Refining a minibinder against a flagellar hook protein

A phenylalanine on a target helix is the landmark of this site: four residues of the starting binder touch it. The target is lateral flagellar hook associated protein 2 (FliD-like) from Enterobacteriaceae.

Target sequence: MSIVDYGITLDSHGHLQIDSDQFNDEMAKNPDGLTSIFVGDNSMVAQMDDLINTYTDSSNGIITLRQQNIDDQMSKIQDEGDQLTDTYNANYDRYLEEYTNTLVEVYTMKASMAAFA

The binder is a minibinder of three helices.

Starting sequence: MDIEKLIEIKRKILKIIKKILRLIRKIMPPPGGDYEPEKKELIKEIEGLFYQLAKLFDKLREYIPIEELRKILGI

Predicted complex (target, then binder):
């Protein structure tokens, strides 16, 4: 499966051209076909990483280490935000359970008082 | 060669590819799913992301020869 099958080509000046009709037709038939074009062995991501890593490894390994540290820090910040959201949702669920239990106790007391009267 | 800009262009391209892959998963419902009326809109959204990719590949070409761009694209 090639990106050309989706109507995407490179002109003689190096600009990507997109045939909208062919793209929409092939995406309707085979939307998952793009996955292996983008990721996996010999994919666009693999080829781009190989090429760009060759330039960065031969030029400056320090820049590569700085980039990895920034990516790690961003991932850590997102993980911390997800944990805070999970904690908030768990606390909200606990408050709803306490409220529901209180309502049951009040209705039980009201039923007992009505039977007494 | 401005390696910091090259890495930044790579990062932007990867971000768009991740968006495209997420949208592809939305088009691929679980087995036994019915036709989704939203499929056409999702395909149009992916097409829009490909136009953004095209702009980023134009910037990438400033740093690499066209033959290396062909290898990346599989063309």

The landmark is target F23, met by binder I43, I46, E47 and F50 on helix 2. Around it the target offers mostly apolar side chains, with a few polar ones such as S20 and H15. Binder helix 1 lies along target residues from Y55 to P31, and helix 3 reaches L10, M48 and L51. Everything here is computed: a model predicts the structures and scores the interfaces, and nothing has been measured. Each candidate carries two changes and is compared with the working design, the best so far.

1. The first candidate is I3Q+I64F. Binder I3, on helix 1, touches target T56, S59 and I63; I64, in the loop before helix 3, touches L51 and Y55. Predicted binding is roughly unchanged, so the working design stays as it is. Q3 meets Y55, T56 and I63, while F64 keeps both old contacts and adds I52. Binder I66 and L69 both lose L10, which may offset that gain.

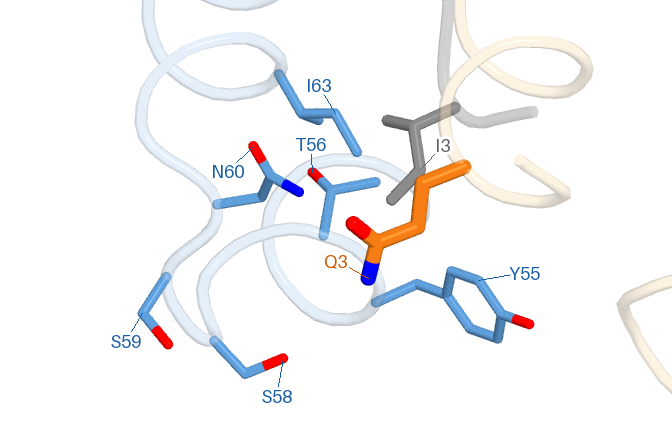
Close-up of I3Q, with the old side chain in gray, the new one in orange and target residues including Y55, T56 and I63 in blue. The close-ups each come from a single predicted structure, whose polar contacts are dashed; the text follows the consensus of the predictions, so the two can differ.

2. Next comes Y51K+R61A, both on helix 2. Binder Y51 rests against target I18. The R61 side chain hydrogen-bonds to the backbone of H13 and G14, and also bonds to H15. This candidate ranks lower, and neither change is kept. K51 has only a faint contact with I18, and A61 has no steady contact at all. A likely reason is that alanine is too short and apolar to replace arginine's hydrogen bonds, though the two changes can't be separated.

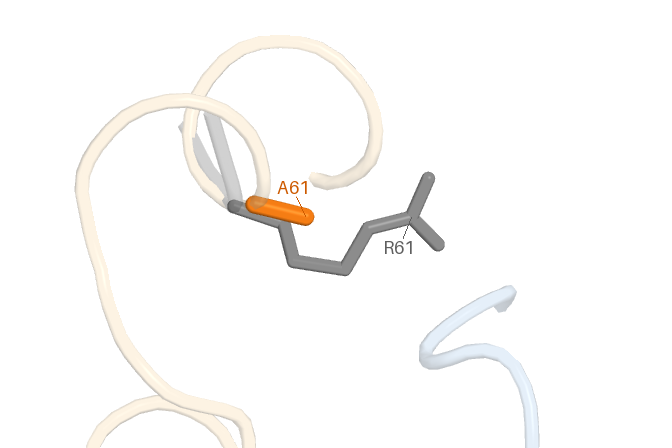
Close-up of R61A, with the old binder laid onto the new pose and no target residue near enough to be drawn.

3. I7E+I27Q places two polar side chains on helix 1. Binder I7 touches target T56 and Q67, and I27 touches P31. Predicted binding is reduced, and the working design stands. E7 forms a salt bridge with target R66, but Q27 keeps only weak contact with M27 and P31. The new charge pair perhaps fails to repay the apolar contact given up.

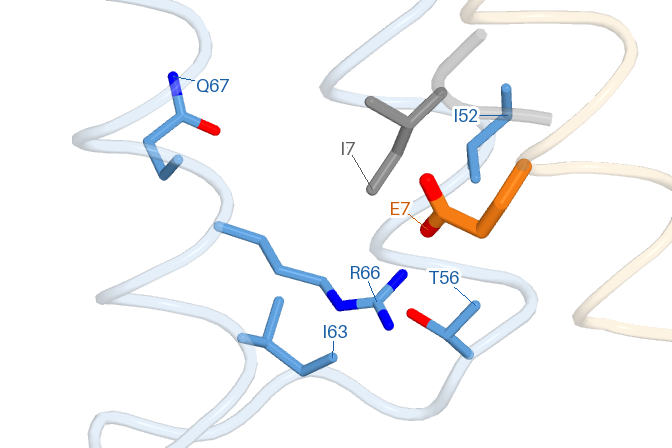
Close-up of I7E, with target residues I52, T56, I63, R66 and Q67.

4. I3F+D58S returns to position 3, where isoleucine meets target T56, S59 and I63, and also alters helix 2, where D58 hydrogen-bonds to H15. The candidate ranks about level with the working design, which is retained. F3 touches Y55, T56 and I63, and S58 still bonds to H15. Serine is smaller and uncharged but still polar, which may be why the swap is tolerated.

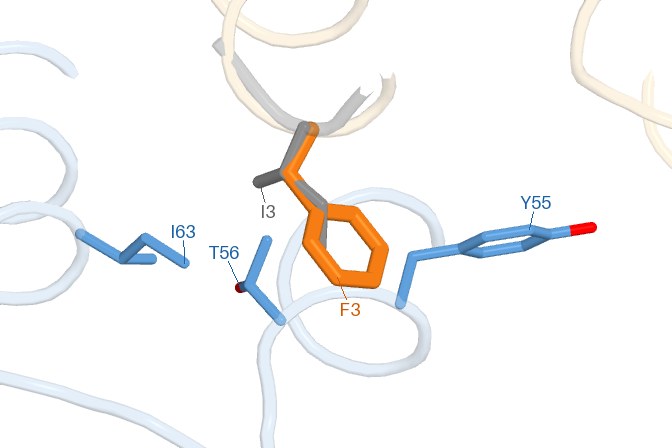
Close-up of I3F, with the old binder laid onto the new pose and target residues Y55, T56 and I63.

5. M28L+E47P pairs a loop change with one in helix 2. Binder M28 touches target P31 and D32; E47 hydrogen-bonds to S20 and N24 and also lies against S20 and F23. This one ranks lower and is set aside. L28 keeps both of its neighbors. P47 holds F23 and gains I18 but loses S20 and N24, and K39 no longer reaches A28. Proline tends to disturb a helix, which may contribute.

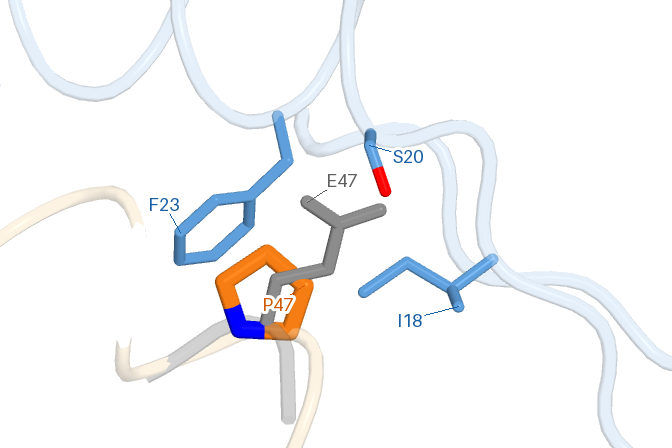
Close-up of E47P, with the old binder laid onto the new pose and target residues I18, S20 and F23.

6. E47S+L69Y tries position 47 again, with the same glutamate contacts at stake: S20, N24 and F23. Its partner, binder L69 on helix 3, touches target L10. Predicted binding falls, and the working design is unchanged. S47 retains F23 alone, while Y69 still meets L10. Serine is probably too short to cover what glutamate covers, but I66 also loses L10 and G14, so the blame can't be assigned.

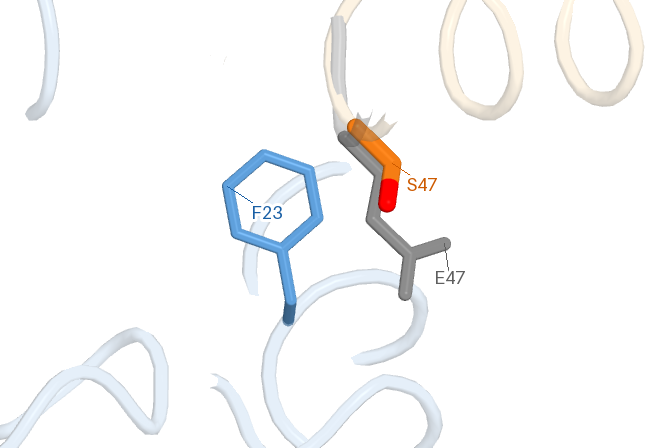
Close-up of E47S, with the old binder laid onto the new pose and target residue F23.

7. In I27V+G74T, binder I27 on helix 1 touches target P31, and G74, in the loop after helix 3, has a faint contact with S2. The result ranks lower, and neither change carries forward. V27 still meets P31, but T74 has no steady contact. Elsewhere, K39 loses its hydrogen bond to the backbone of A28, and F57 loses L16. Valine's smaller size may matter, though the contacts don't settle it.

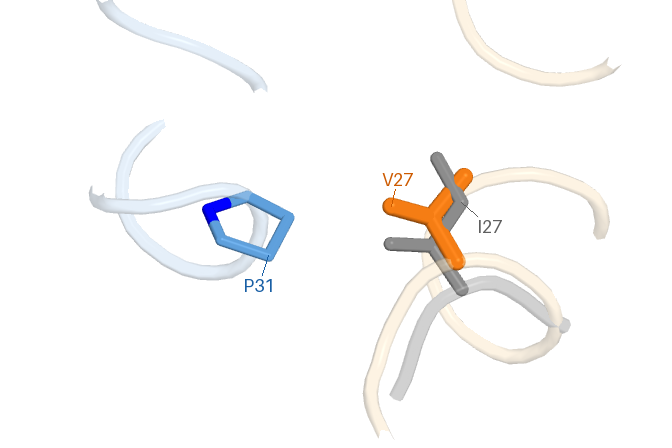
Close-up of I27V, with the old binder laid onto the new pose and target residue P31.

8. F50V+I64L trims an aromatic on helix 2 and reshapes the loop residue. Binder F50 touches target I8, F23, L34 and F38; I64 touches L51 and Y55. Predicted binding is improved, so both changes join the working design. V50 meets I8, I18 and F23, giving up L34 and F38, while L64 keeps both old contacts. The smaller valine may relieve crowding, but the contacts don't prove it, and either change could be responsible.

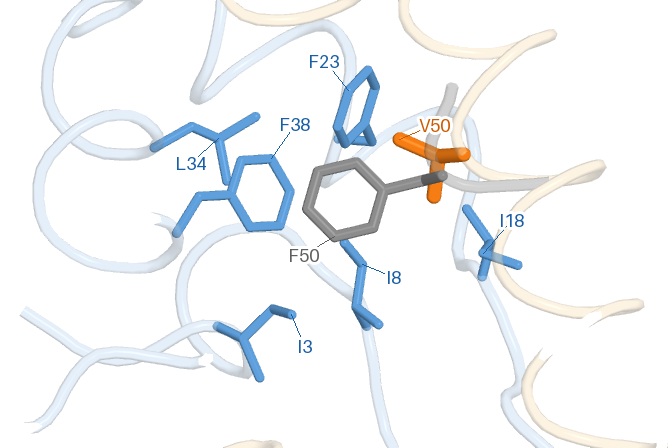
Close-up of F50V, with target residues I3, I8, I18, F23, L34 and F38.

9. I24M+I66S starts from that updated design. Binder I24, on helix 1, touches target L34; I66, on helix 3, touches L10 and G14. The candidate ranks lower and is dropped. M24 reaches P31, L34, T35 and L84, whereas S66 has no steady contact. Small, polar serine probably suits the apolar L10 poorly, but the whole pose also shifts, which blurs the comparison.

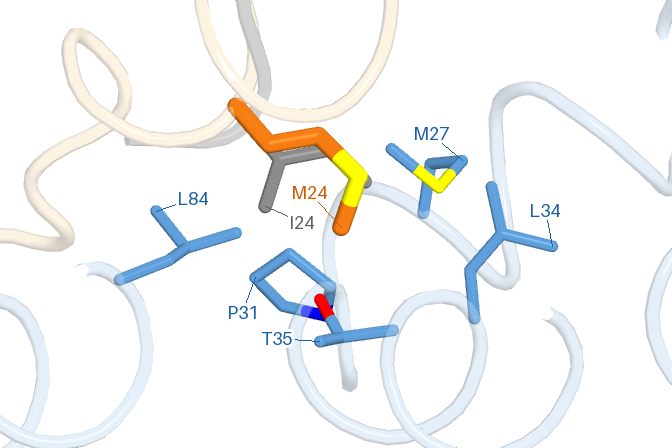
Close-up of I24M, with the old binder laid onto the new pose and target residues M27, P31, L34, T35 and L84.

10. I24L+R25W alters neighbors on helix 1. Binder I24 touches target L34, and R25 has no steady contact. Predicted binding is about unchanged, and the working design remains. L24 meets P31 as well as L34, and W25 touches L84 and T87. The large aromatic adds contact without a visible benefit, perhaps partly because I43 loses A28.

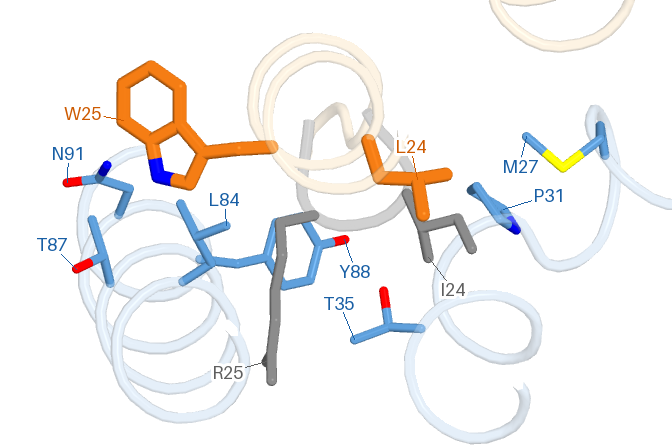
Close-up of R25W and I24L, with target residues including P31, L84 and T87.

11. I17F+I66Y enlarges two apolar positions. Binder I17, on helix 1, touches target F38; I66 touches L10 and G14. This pair ranks lower, so neither is adopted. F17 reaches F38, M44 and V45, but Y66 keeps only slight contact with L10 and G14. Tyrosine may be too bulky for that spot, although the two effects remain tangled.

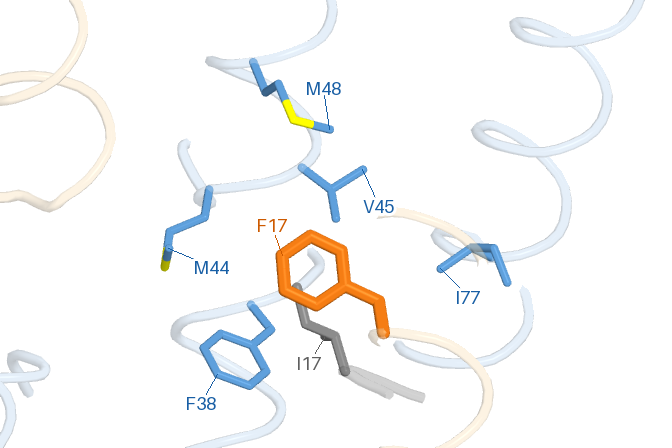
Close-up of I17F, with target residues F38, M44, V45, M48 and I77.

12. K10L+E47L replaces two charged residues with leucine. Binder K10, on helix 1, touches target M48 and forms a salt bridge with D49; E47 hydrogen-bonds to S20 and N24 and lies against S20 and F23. The candidate ranks higher, and both changes are carried forward. L10 touches M48 and I52, and L47 still covers S20 and F23. Apolar leucine likely suits these neighbors, enough to offset the lost polar bonds, but the pose shifts and the changes arrive together.

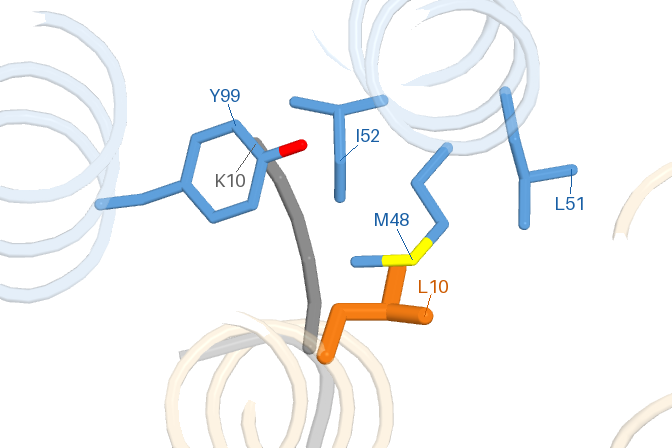
Close-up of K10L, with the old binder laid onto the new pose and target residues M48, L51, I52 and Y99.

13. E4D+I46P follows. Binder E4, on helix 1, touches target Y95, and I46, on helix 2, touches F23. Predicted binding is reduced, and the working design holds. D4 loses Y95 and only grazes A115; P46 still meets F23. K39 loses its bond to the backbone of A28, and I43 loses N24. Proline within a helix is a plausible cause, as is the shorter acid.

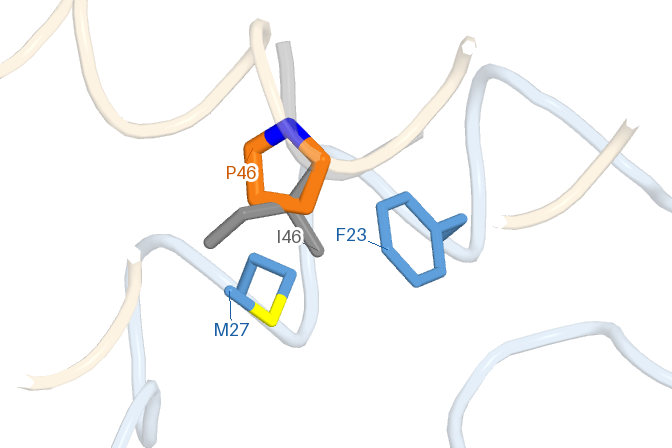
Close-up of I46P, with the old binder laid onto the new pose and target residues F23 and M27.

14. E4L+I24F changes helix 1 twice. Binder E4 touches target Y95, and I24 touches P31 and L34. Despite wider contacts, the candidate ranks lower and is rejected. L4 meets Y88, N91, Y92 and Y95; F24 meets M27, P31, T35 and M113 but loses L34. Phenylalanine's bulk may fit poorly here, yet the contacts alone don't explain the drop.

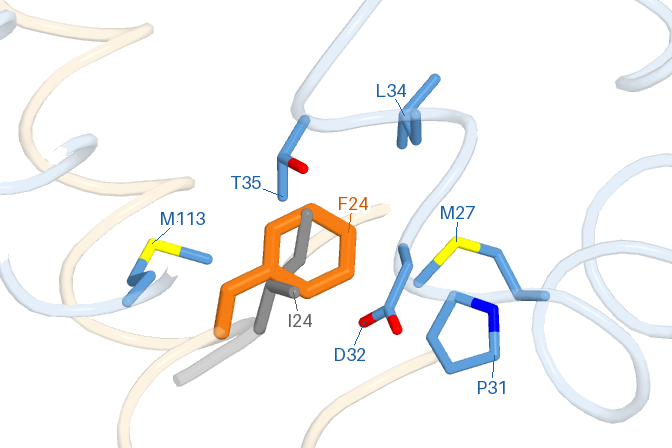
Close-up of I24F, with target residues M27, P31, D32, L34, T35 and M113.

15. L47A+L69E shortens the new leucine, which covers target S20 and F23, and puts a charge on helix 3, where binder L69 lies only lightly against L10 and G14. Predicted binding drops, and L47 and L69 stay. A47 keeps F23 but loses S20, and E69 has no steady contact. Alanine's smaller size is a likely factor, though L14 also loses V45 and M48.

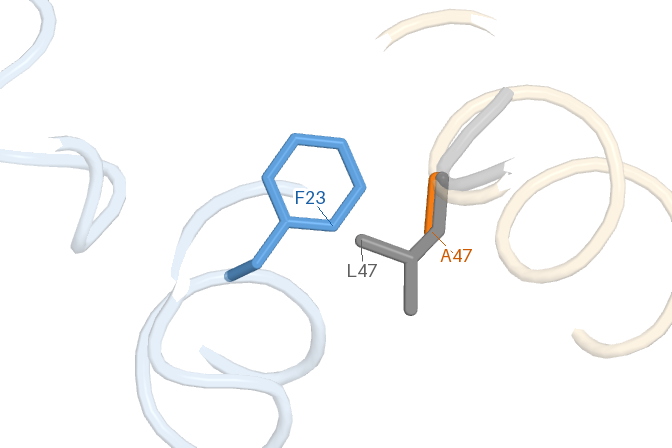
Close-up of L47A, with the old binder laid onto the new pose and target residue F23.

16. K15I+R22L converts two helix 1 residues, neither of which has a steady target contact. The candidate ranks nearly even with the working design, which is kept. I15 now touches target V104, while L22 only brushes E97. Added apolar surface gains little here, perhaps because L14 loses M48 and I66 loses L10.

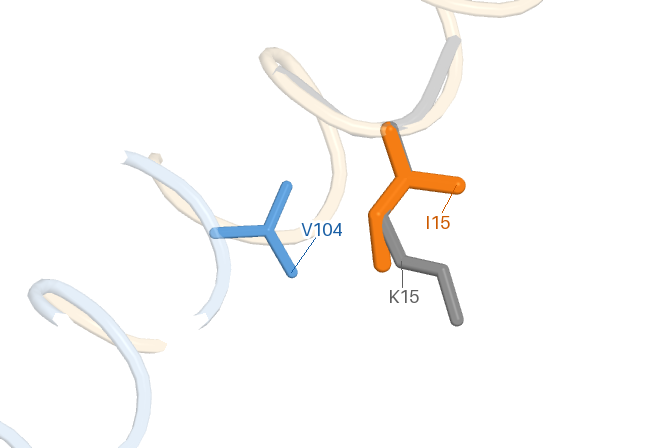
Close-up of K15I, with the old binder laid onto the new pose and target residue V104.

17. Y51F+L73F brings in two phenylalanines. Binder Y51, on helix 2, touches target I18; L73, on helix 3, touches L10 and L16. This candidate ranks lower and is not adopted. F51 keeps I18, and F73 adds I3 and M44 to its old contacts. I66 and I75 both lose L10, but the contacts as a whole don't clearly explain the result.

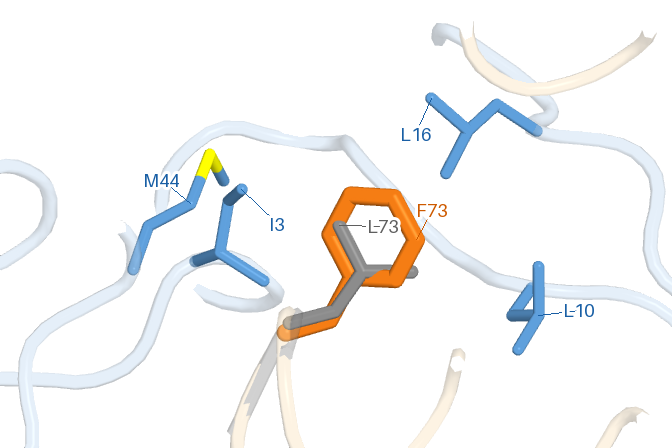
Close-up of L73F, with the old binder laid onto the new pose and target residues I3, L10, L16 and M44.

The best design overall is the one from candidate 12. It carries K10L, E47L, F50V and I64L, and it ranks higher than the starting design.

Final sequence: MDIEKLIEILRKILKIIKKILRLIRKIMPPPGGDYEPEKKELIKEILGLVYQLAKLFDKLREYLPIEELRKILGI

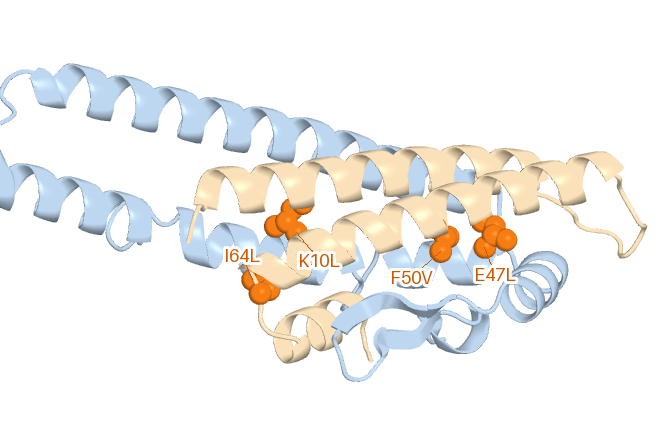
The whole final complex, with the target in pale blue, the binder in pale orange and the side chains that differ from the start as orange spheres.

What does this target want from a binder? The predictions favor apolar side chains of moderate size along most of the interface. On helix 1, L10 lies against target M48 and I52, I17 against F38, M44 and V45, and I24 against P31 and L34. On helix 2, I43, I46, L47 and V50 gather around F23. On helix 3, I66 and L73 meet L10.

Position 47 gives the most consistent lesson. Leucine, which covers both S20 and F23, appears in a higher-ranking candidate, while proline, serine and alanine all lose S20 and rank lower. Each came with a partner, so this remains a tendency.

A few polar contacts also look worth keeping: R61 was lost only in a lower-ranking candidate, and position 58 seems to accept serine as well as aspartate, both bonding to H15. Position 3 tolerates glutamine or phenylalanine.

The predictions advise against proline within helix 2, serine or tyrosine at 66, and glutamine or valine at 27. They also suggest that more contact is not always better: larger residues at 17, 24 and 73 widened their reach without raising the rank. Since every candidate paired two changes, testing them singly would be the natural next step.